The target is a DUF4143 domain-containing protein from Shewanella.

Target sequence: MDKWSFLATVLEDDGRISEAIATGAAWEIWMQVELMIACRRLGWSVARELPYPAPLERKRLDMMFSDGREKVALELKVESAQTSGDALMAKVEDDRHKLALYPQSPGLSRWLLVLGYSWPVRCAMEDLERQQPERVILRIRGGIAAMLWEI

Starting minibinder: NPDILVIETTTGTLNVDAKGKNEAEVIELIRIIVKILPEDKTPAETEEVLSRMTVSWDGSSYKAWMKDGEPQARRIS

Here is the predicted structure of the unmutated complex.
């Protein structure tokens, strides 16, 4: 579960991500499926839309994946034509608070992955990395910025 | 333990990281959680959930409620 290797996997085909963005469509679900495929190719188990434990059983976790020893609870947010700039970052903050309520346990990491492309979002990600360098890492490739925030 | 905010409900317990936070920051954290917890509930159902909660941090107890759709919290002991 190396965070940098995961970001490299996420951005391996930044060109496909750019093409998805260019459609103007909501592409977050597509990105979840792409990540599931990539994780399965690495031999990891993956599940989508798992319920949070009580008392939050009506909330859903975007993805859970495991290499058999460690698990990652992942929330994904993407910038799109429908949700960009400050609106995206407000939703990221909401997702951060939600993921912080997922129960901690040994061998479980809680990651918030954010994909963006606009200048305001990139600046916000750089600010977060600077403010919390022990928890936030950022990689940019082909105009796609990927921020991973360990909660 | 000042590092953990404990919220007990009728269906389960939330242990929320509060490391490095002062009381004002913890009260704000309680307000945030009060907004998250009653997803898809009516105002009456929300009041019932909140009335049965126990909120504790650093040896103190807290009360949480909704006022005109806005989450509120304060120390009670």
């Amino acid at each position: 579960m190396d965070k940098w290797s995961f970001l490299a996997t996420v951005l391996e085909d930044d060109g496909r991500i750019s093409e998805a963005i260019a459609t103007g469509a909501a592409w977050e679900i597509w990105m979840q499926v792409e990540l599931m495929i990539a994780c399965r190719r690495l031999g990891w188990s993956v599940a989508r839309e798992l319920p949070y434990p009580a008392p939050l059983e009506r909330k859903r976790l975007d993805m859970m994946f495991s290499d058999g020893r460690e698990k990652v609870a992942l929330e994904l947010k993407v910038e799109s034509a429908q949700t960009s700039g400050d609106a995206l970052m407000a939703k990221v903050e909401d997702d951060r608070h939600k993921l912080a309520l997922y129960p901690q346990s040994p061998g479980l990491s809680r990651w918030l992955l954010v994909l963006g492309y606009s200048w305001p979002v990139r600046c916000a990600m750089e600010d977060l990395e600077r403010q919390q360098p022990e928890r936030v890492i950022l990689r940019i490739r082909g105009g796609i910025a990927a921020m991973l925030w360990e909660i | 333990n000042p590092d953990i905010l404990v919220i007990e409900t009728t269906t389960g317990t939330l242990n929320v990281d509060a490391k490095g936070k002062n009381e004002a920051e913890v009260i704000e954290l309680i307000r945030i959680i009060v907004k998250i917890l009653p997803e898809d509930k009516t105002p009456a159902e929300t009041e019932e959930v909140l009335s049965r909660m126990t909120v504790s941090w650093d040896g103190s107890s807290y009360k949480a409620w909704m006022k005109d759709g806005e989450p509120q919290a304060r120390r009670i002991s």

Every structure and binding outcome here is computed by a model, not measured.

## Step 1: I36V

The binder swap I36V makes predicted binding weaker. In the starting design, I36 sits in the first helix, resting against the target's K59, H97 and L101 while making a backbone hydrogen bond to K59. Valine is a carbon shorter and may fill that space less well, but the model cannot place this variant reliably. I36 stays.

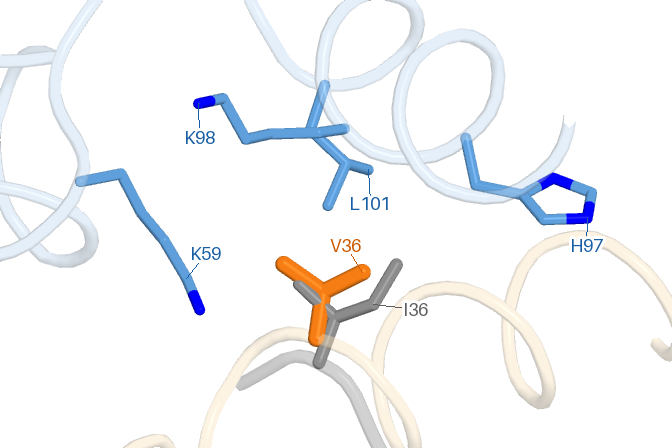
The binder's I36V, old side chain in gray and new in orange, with target residues K59, H97, K98 and L101 in blue. Here and below, any dashes link polar atoms that lie close in one sampled model; only those that persist from model to model count as bonds in the text.

## Step 2: I36V and L37I

Pairing I36V with L37I also gives weaker predicted binding than the start. The binder's L37, next along the helix, normally leans on the target's L56. The pose is again uncertain, so the effect of isoleucine there is unclear. Neither swap is kept.

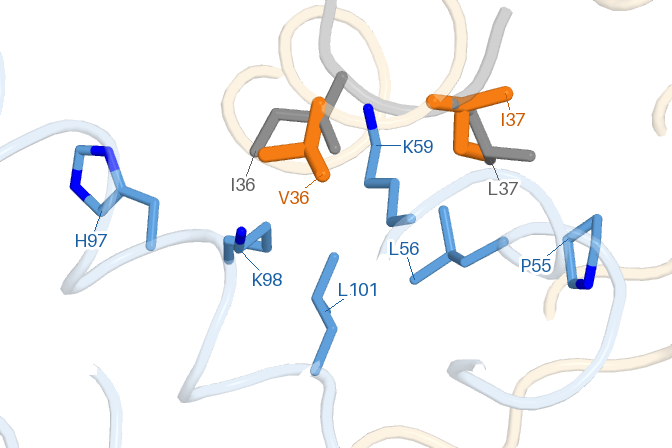
I36V and L37I near the target's P55, L56, K59, H97 and L101.

## Step 3: K41Y

With K41Y, predicted binding is much stronger. The lysine, in a binder loop, put a positive charge beside the target's R58. Tyrosine lies against that arginine instead, and R58 also gains a backbone hydrogen bond with the binder's D40 and a salt bridge with its E45. Relieving the repulsion and supplying a flat ring probably both help. This becomes the best design so far.

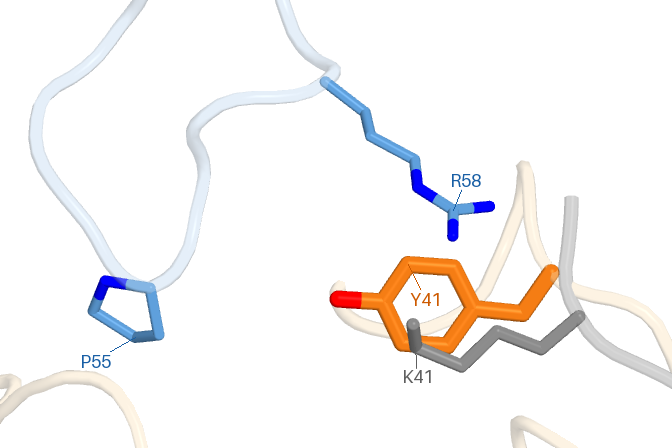
K41Y with the target's P55 and R58.

## Step 4: I36F

I36F leaves predicted binding much weaker than in the K41Y design. The ring keeps the isoleucine's contacts and adds the target's K98, and the binder's K35 pairs with the target's D94. However, the binder's L37 comes away from the target's L56. The extra bulk may sit awkwardly among its present neighbours, and the swap is dropped.

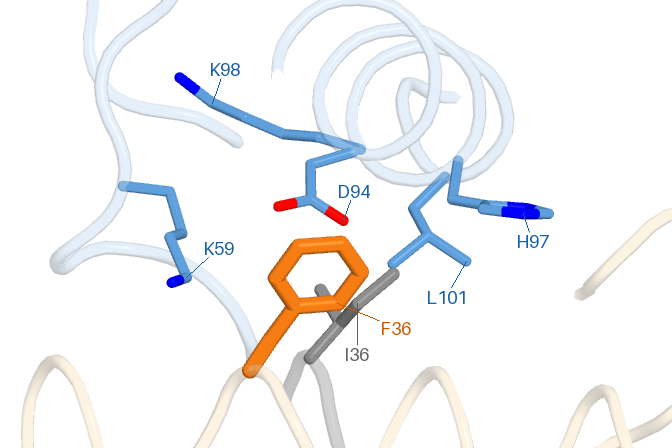
I36F among the target's K59, D94, H97, K98 and L101.

## Step 5: I33T

After I33T, predicted binding is about the same. Both residues touch the target's L101 from the binder's first helix. Threonine is smaller and more polar, but its branched shape and methyl group seem enough for the job. The best design so far keeps I33.

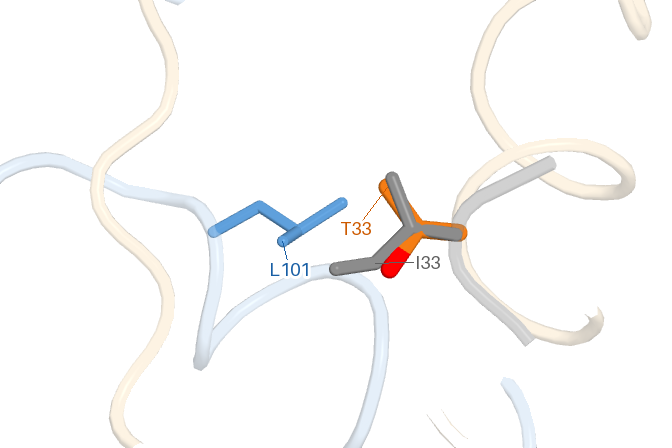
I33T beside the target's L101.

## Step 6: I36Q

Predicted binding becomes much weaker with I36Q, which is discarded. There is no trustworthy pose to inspect. A flexible polar amide is plausibly a poor substitute for a hydrophobic side chain against the target's H97 and L101.

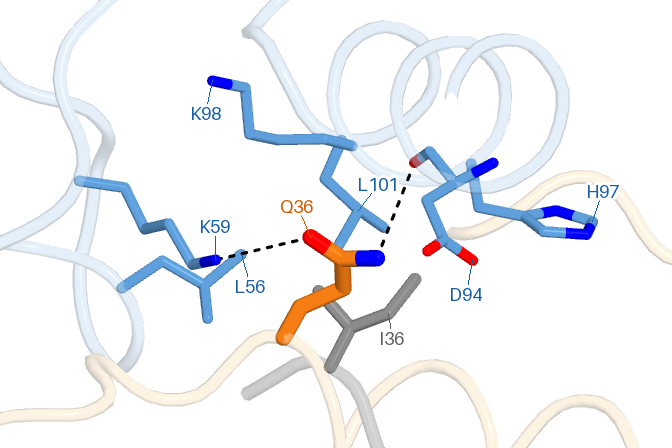
I36Q with the target's L56, K59, H97 and L101.

## Step 7: Y41R and E45N

Together, Y41R and E45N make predicted binding much weaker. The binder's R41 lands near the target's K59, another positive charge, while N45 in the second helix loses the salt bridge to the target's R58. The binder's E39 switches from K59 to R58, coming close to the target's acidic E57, and the D40 hydrogen bond and L37 contact disappear. Making the binder more positive beside this basic loop is a likely cause, though the swaps cannot be separated. Both are dropped.

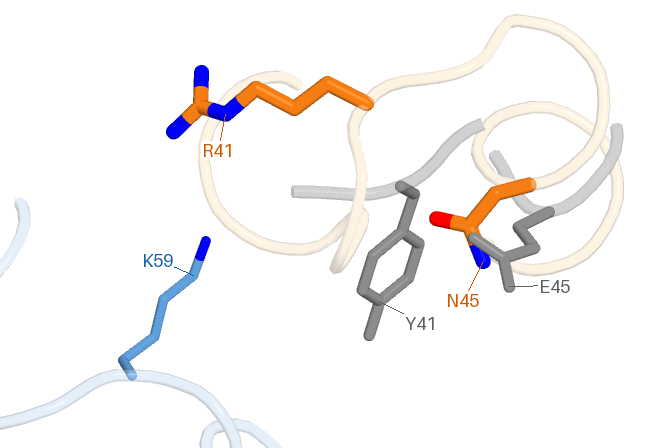
Y41R and E45N near the target's K59, with the old binder laid onto the new pose.

## Step 8: I32L and Y41E

The combination of I32L and Y41E is predicted to bind much more weakly. It alters the first-helix residue touching the target's H97 and removes the ring from the target's R58. Without a dependable pose, I cannot say which matters more, and neither is retained.

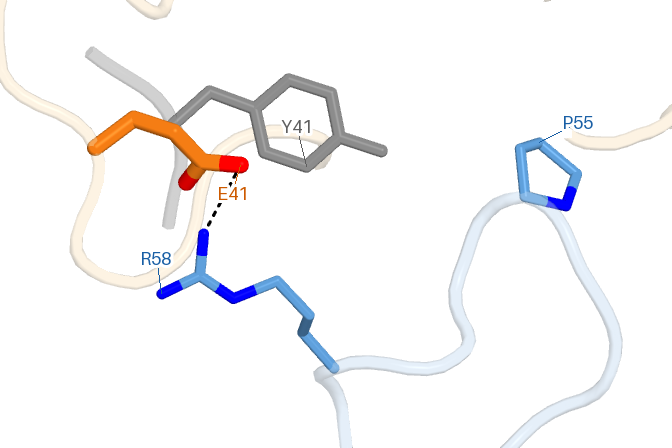
Y41E with the target's P55 and R58.

## Step 9: P38S

P38S gives stronger predicted binding. Neither proline nor serine makes a lasting contact with the target from this spot in the first helix, but the binder's nearby D40 now rests against the target's K59. Proline constrains the backbone, so replacing it may let the end of the helix settle more comfortably. The best design so far now carries K41Y and P38S.

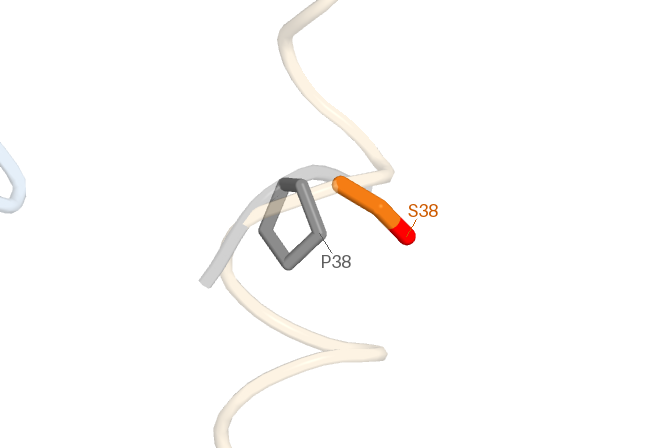
P38S, with no target residue close enough to be drawn.

## Step 10: T11M and Y41E

Predicted binding is weaker with T11M and Y41E. The binder's loop residue T11 only grazes the target's A54, P55 and E57, whereas methionine lies against P55. E41 keeps contact with the target's R58 and adds a salt bridge. These look like gains, so the contacts do not explain the result, though the missing tyrosine ring is one suspect. Neither swap goes forward.

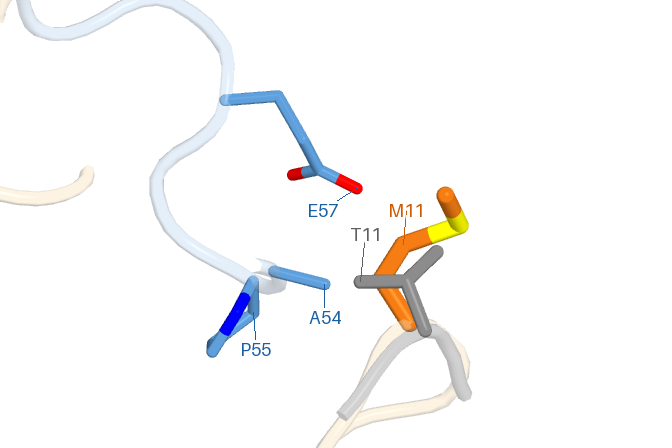
T11M near the target's A54, P55 and E57.

## Step 11: I33N

I33N weakens predicted binding. Asparagine still touches the target's L101, but the packing around it shifts: the binder's V16 loses L101, its L14 picks that residue up, and its L37 reaches the target's P55. Unlike isoleucine and threonine, asparagine has no methyl group to offer a leucine, which may explain the difference. The swap is set aside.

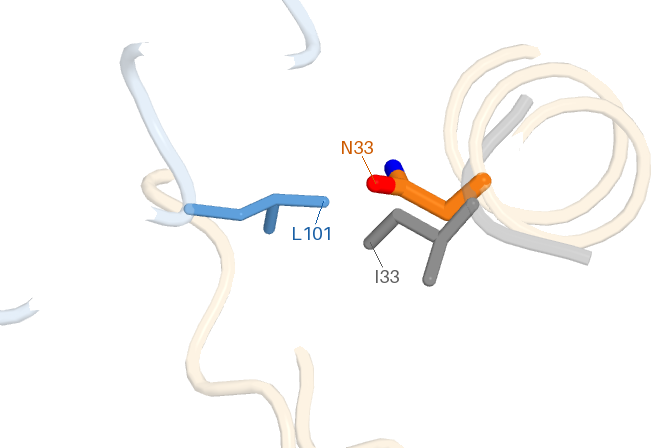
I33N beside the target's L101.

## Step 12: I32Y and Y41D

With I32Y and Y41D, predicted binding is much weaker. The binder's Y32 keeps the target's H97 and reaches D94, and D41 forms a salt bridge with the target's R58. Meanwhile the binder's D40 loses its hydrogen bond to R58 and its packing with R58 and K59. That loss may outweigh the new charge pair, but either swap could be responsible. Both are left behind.

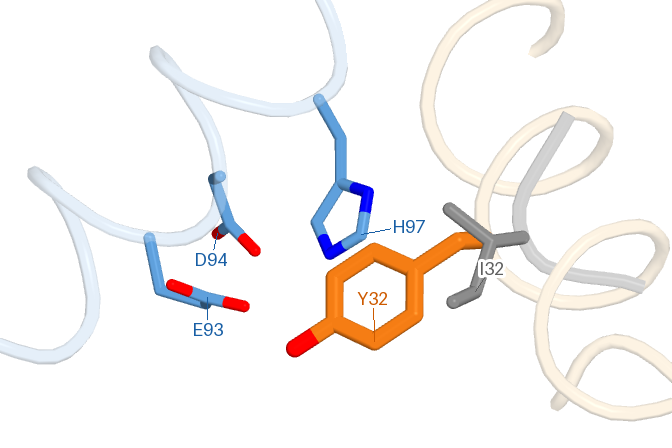
I32Y near the target's E93, D94 and H97.

## Step 13: G12S

The swap G12S makes predicted binding much weaker. The glycine, in the binder's second strand, just brushes the target's A54 and P55. Serine adds a hydrogen bond to the A54 backbone, and the binder's L37, Y41 and M53 gain contacts with P55, but its L14 loses the target's L56. Perhaps that hydrophobic contact matters more, or the backbone needs glycine's flexibility. G12 stays.

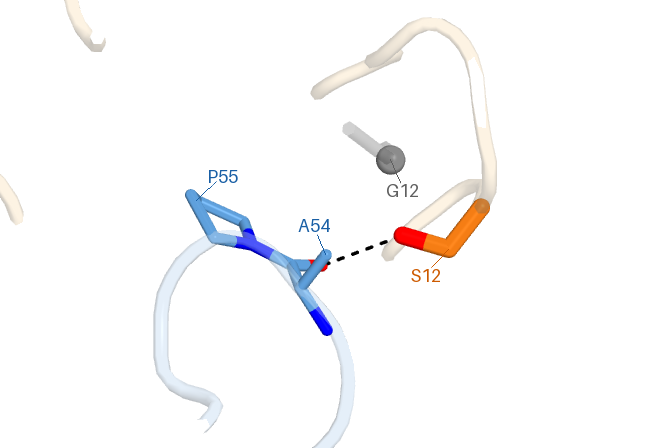
G12S with the target's A54 and P55.

## Step 14: T11V and L37F

T11V with L37F leaves predicted binding essentially unchanged. The binder's V11 now rests on the target's P55, and F37 covers P55 as well as L56. Extra hydrophobic contact around this proline brings no apparent net benefit, so the best design so far stands.

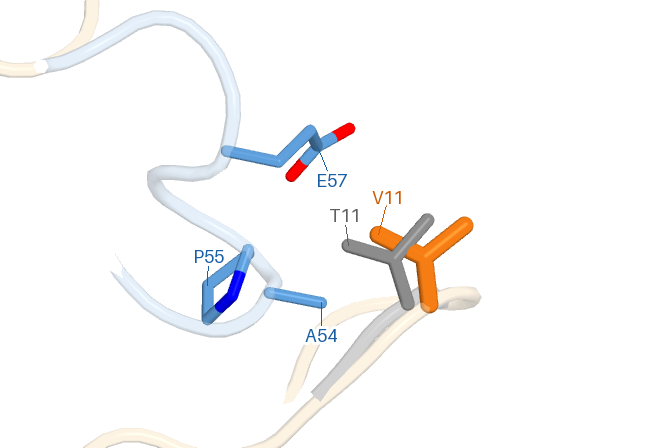
T11V near the target's A54, P55 and E57.

## Step 15: L14Q and L37I

For L14Q with L37I, predicted binding is much weaker. From the binder's second strand, L14 sits against the target's P55 and L56, whereas glutamine only skims the area. I37 touches both of those residues, but the binder's I36 loses its hydrogen bond to the target's K59 and its contact with L101. I suspect the polar group on a hydrophobic patch, although L14Q is not tested alone. Neither swap is kept.

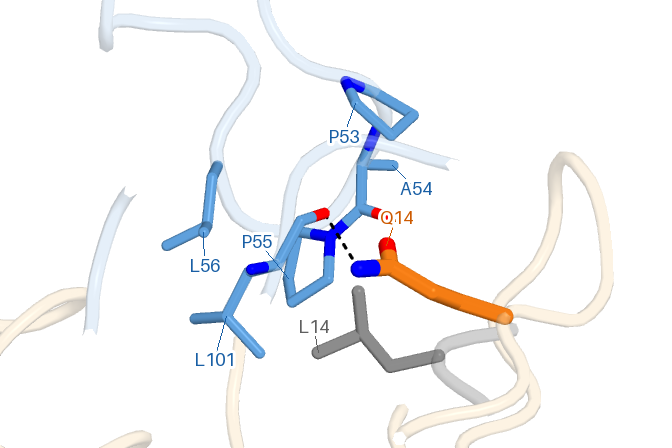
L14Q with the target's P53, A54, P55, L56 and L101.

## Step 16: I33T and I36F

Combining I33T and I36F makes predicted binding stronger. The binder's T33 holds on to the target's L101, while F36 keeps the backbone hydrogen bond and spreads across the target's K59, D94, H97, K98 and L101. The binder's L14 gains the target's P53 and P103, and its D17 reaches Q104, although the L37 contact with L56 and the E45 salt bridge with R58 are lost.

Separately, I33T was neutral and I36F very unfavorable. A smaller residue one helical turn away may make room for the ring, but those single swaps predate P38S, which could also contribute. Both join the best design so far.

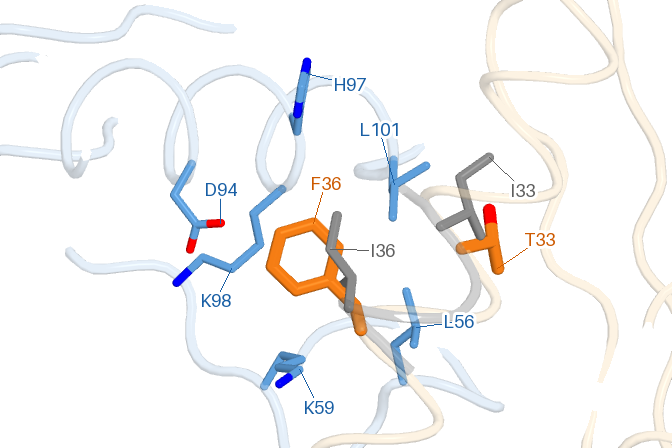
I36F and I33T with the target's K59, D94, H97, K98 and L101.

## Step 17: I32V and F36W

I32V and F36W together give much weaker predicted binding. The binder's V32 keeps the target's H97 but no longer reaches L101. W36 retains the backbone hydrogen bond yet lies against only H97 and K98. The new L14 and D17 contacts vanish, though the E45 salt bridge returns. Tryptophan may be too large, valine too small, or both, and the pair is dropped.

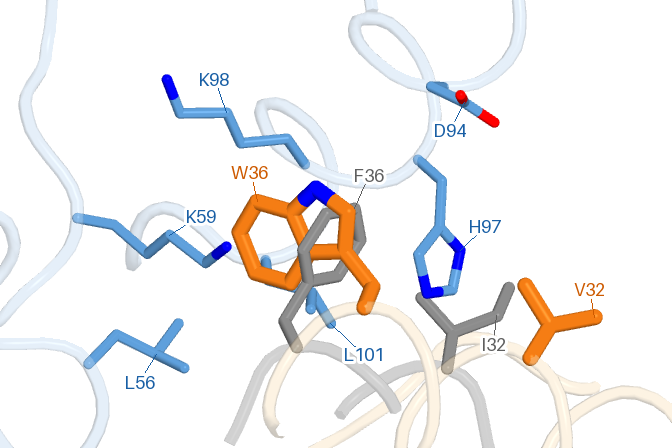
F36W and I32V with the target's K59, D94, H97, K98 and L101.

## What the predictions favor

The best design overall comes from step 16 and carries I33T, I36F, P38S and K41Y. Its predicted binding is much stronger than the start's, and its interface is modelled with confidence.

Final sequence: NPDILVIETTTGTLNVDAKGKNEAEVIELIRITVKFLSEDYTPAETEEVLSRMTVSWDGSSYKAWMKDGEPQARRIS

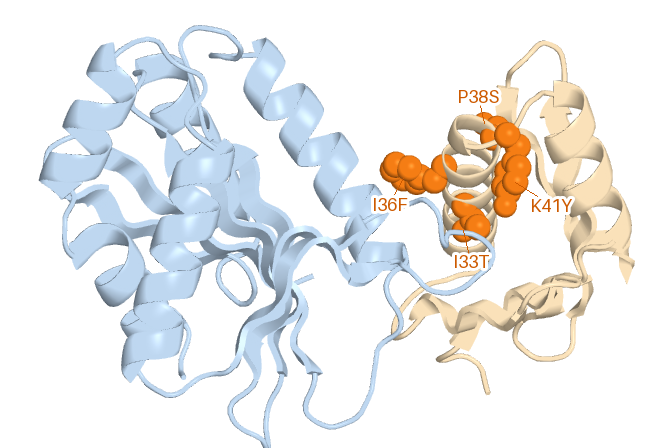
The final complex, target in pale blue and binder in pale orange, with side chains that differ from the start as orange spheres.

Against the target's helix bearing H97 and L101, the predictions favor hydrophobic side chains of well-matched size: I32 and F36, supported by V16 and T33. Phenylalanine at binder position 36 is favored only in the design that also has T33 and S38. Valine or glutamine there, asparagine at 33, and the V32 and W36 pair all fare worse.

At the target's P55 and L56, they favor keeping the binder's L14 and G12, with T9 and L37 also touching P55. Extra contacts here do not by themselves improve predicted binding.

Beside the target's basic R58 and K59, they favor acidic E39 and D40, serine over proline at 38, and tyrosine at 41, which in the final model hydrogen-bonds to the target's E57. The binder's K35 and D17 add salt bridges to the target's D94 and R110. Avoid positive charge at binder position 41, and do not count on an acid there either, since every paired swap that includes one weakens predicted binding.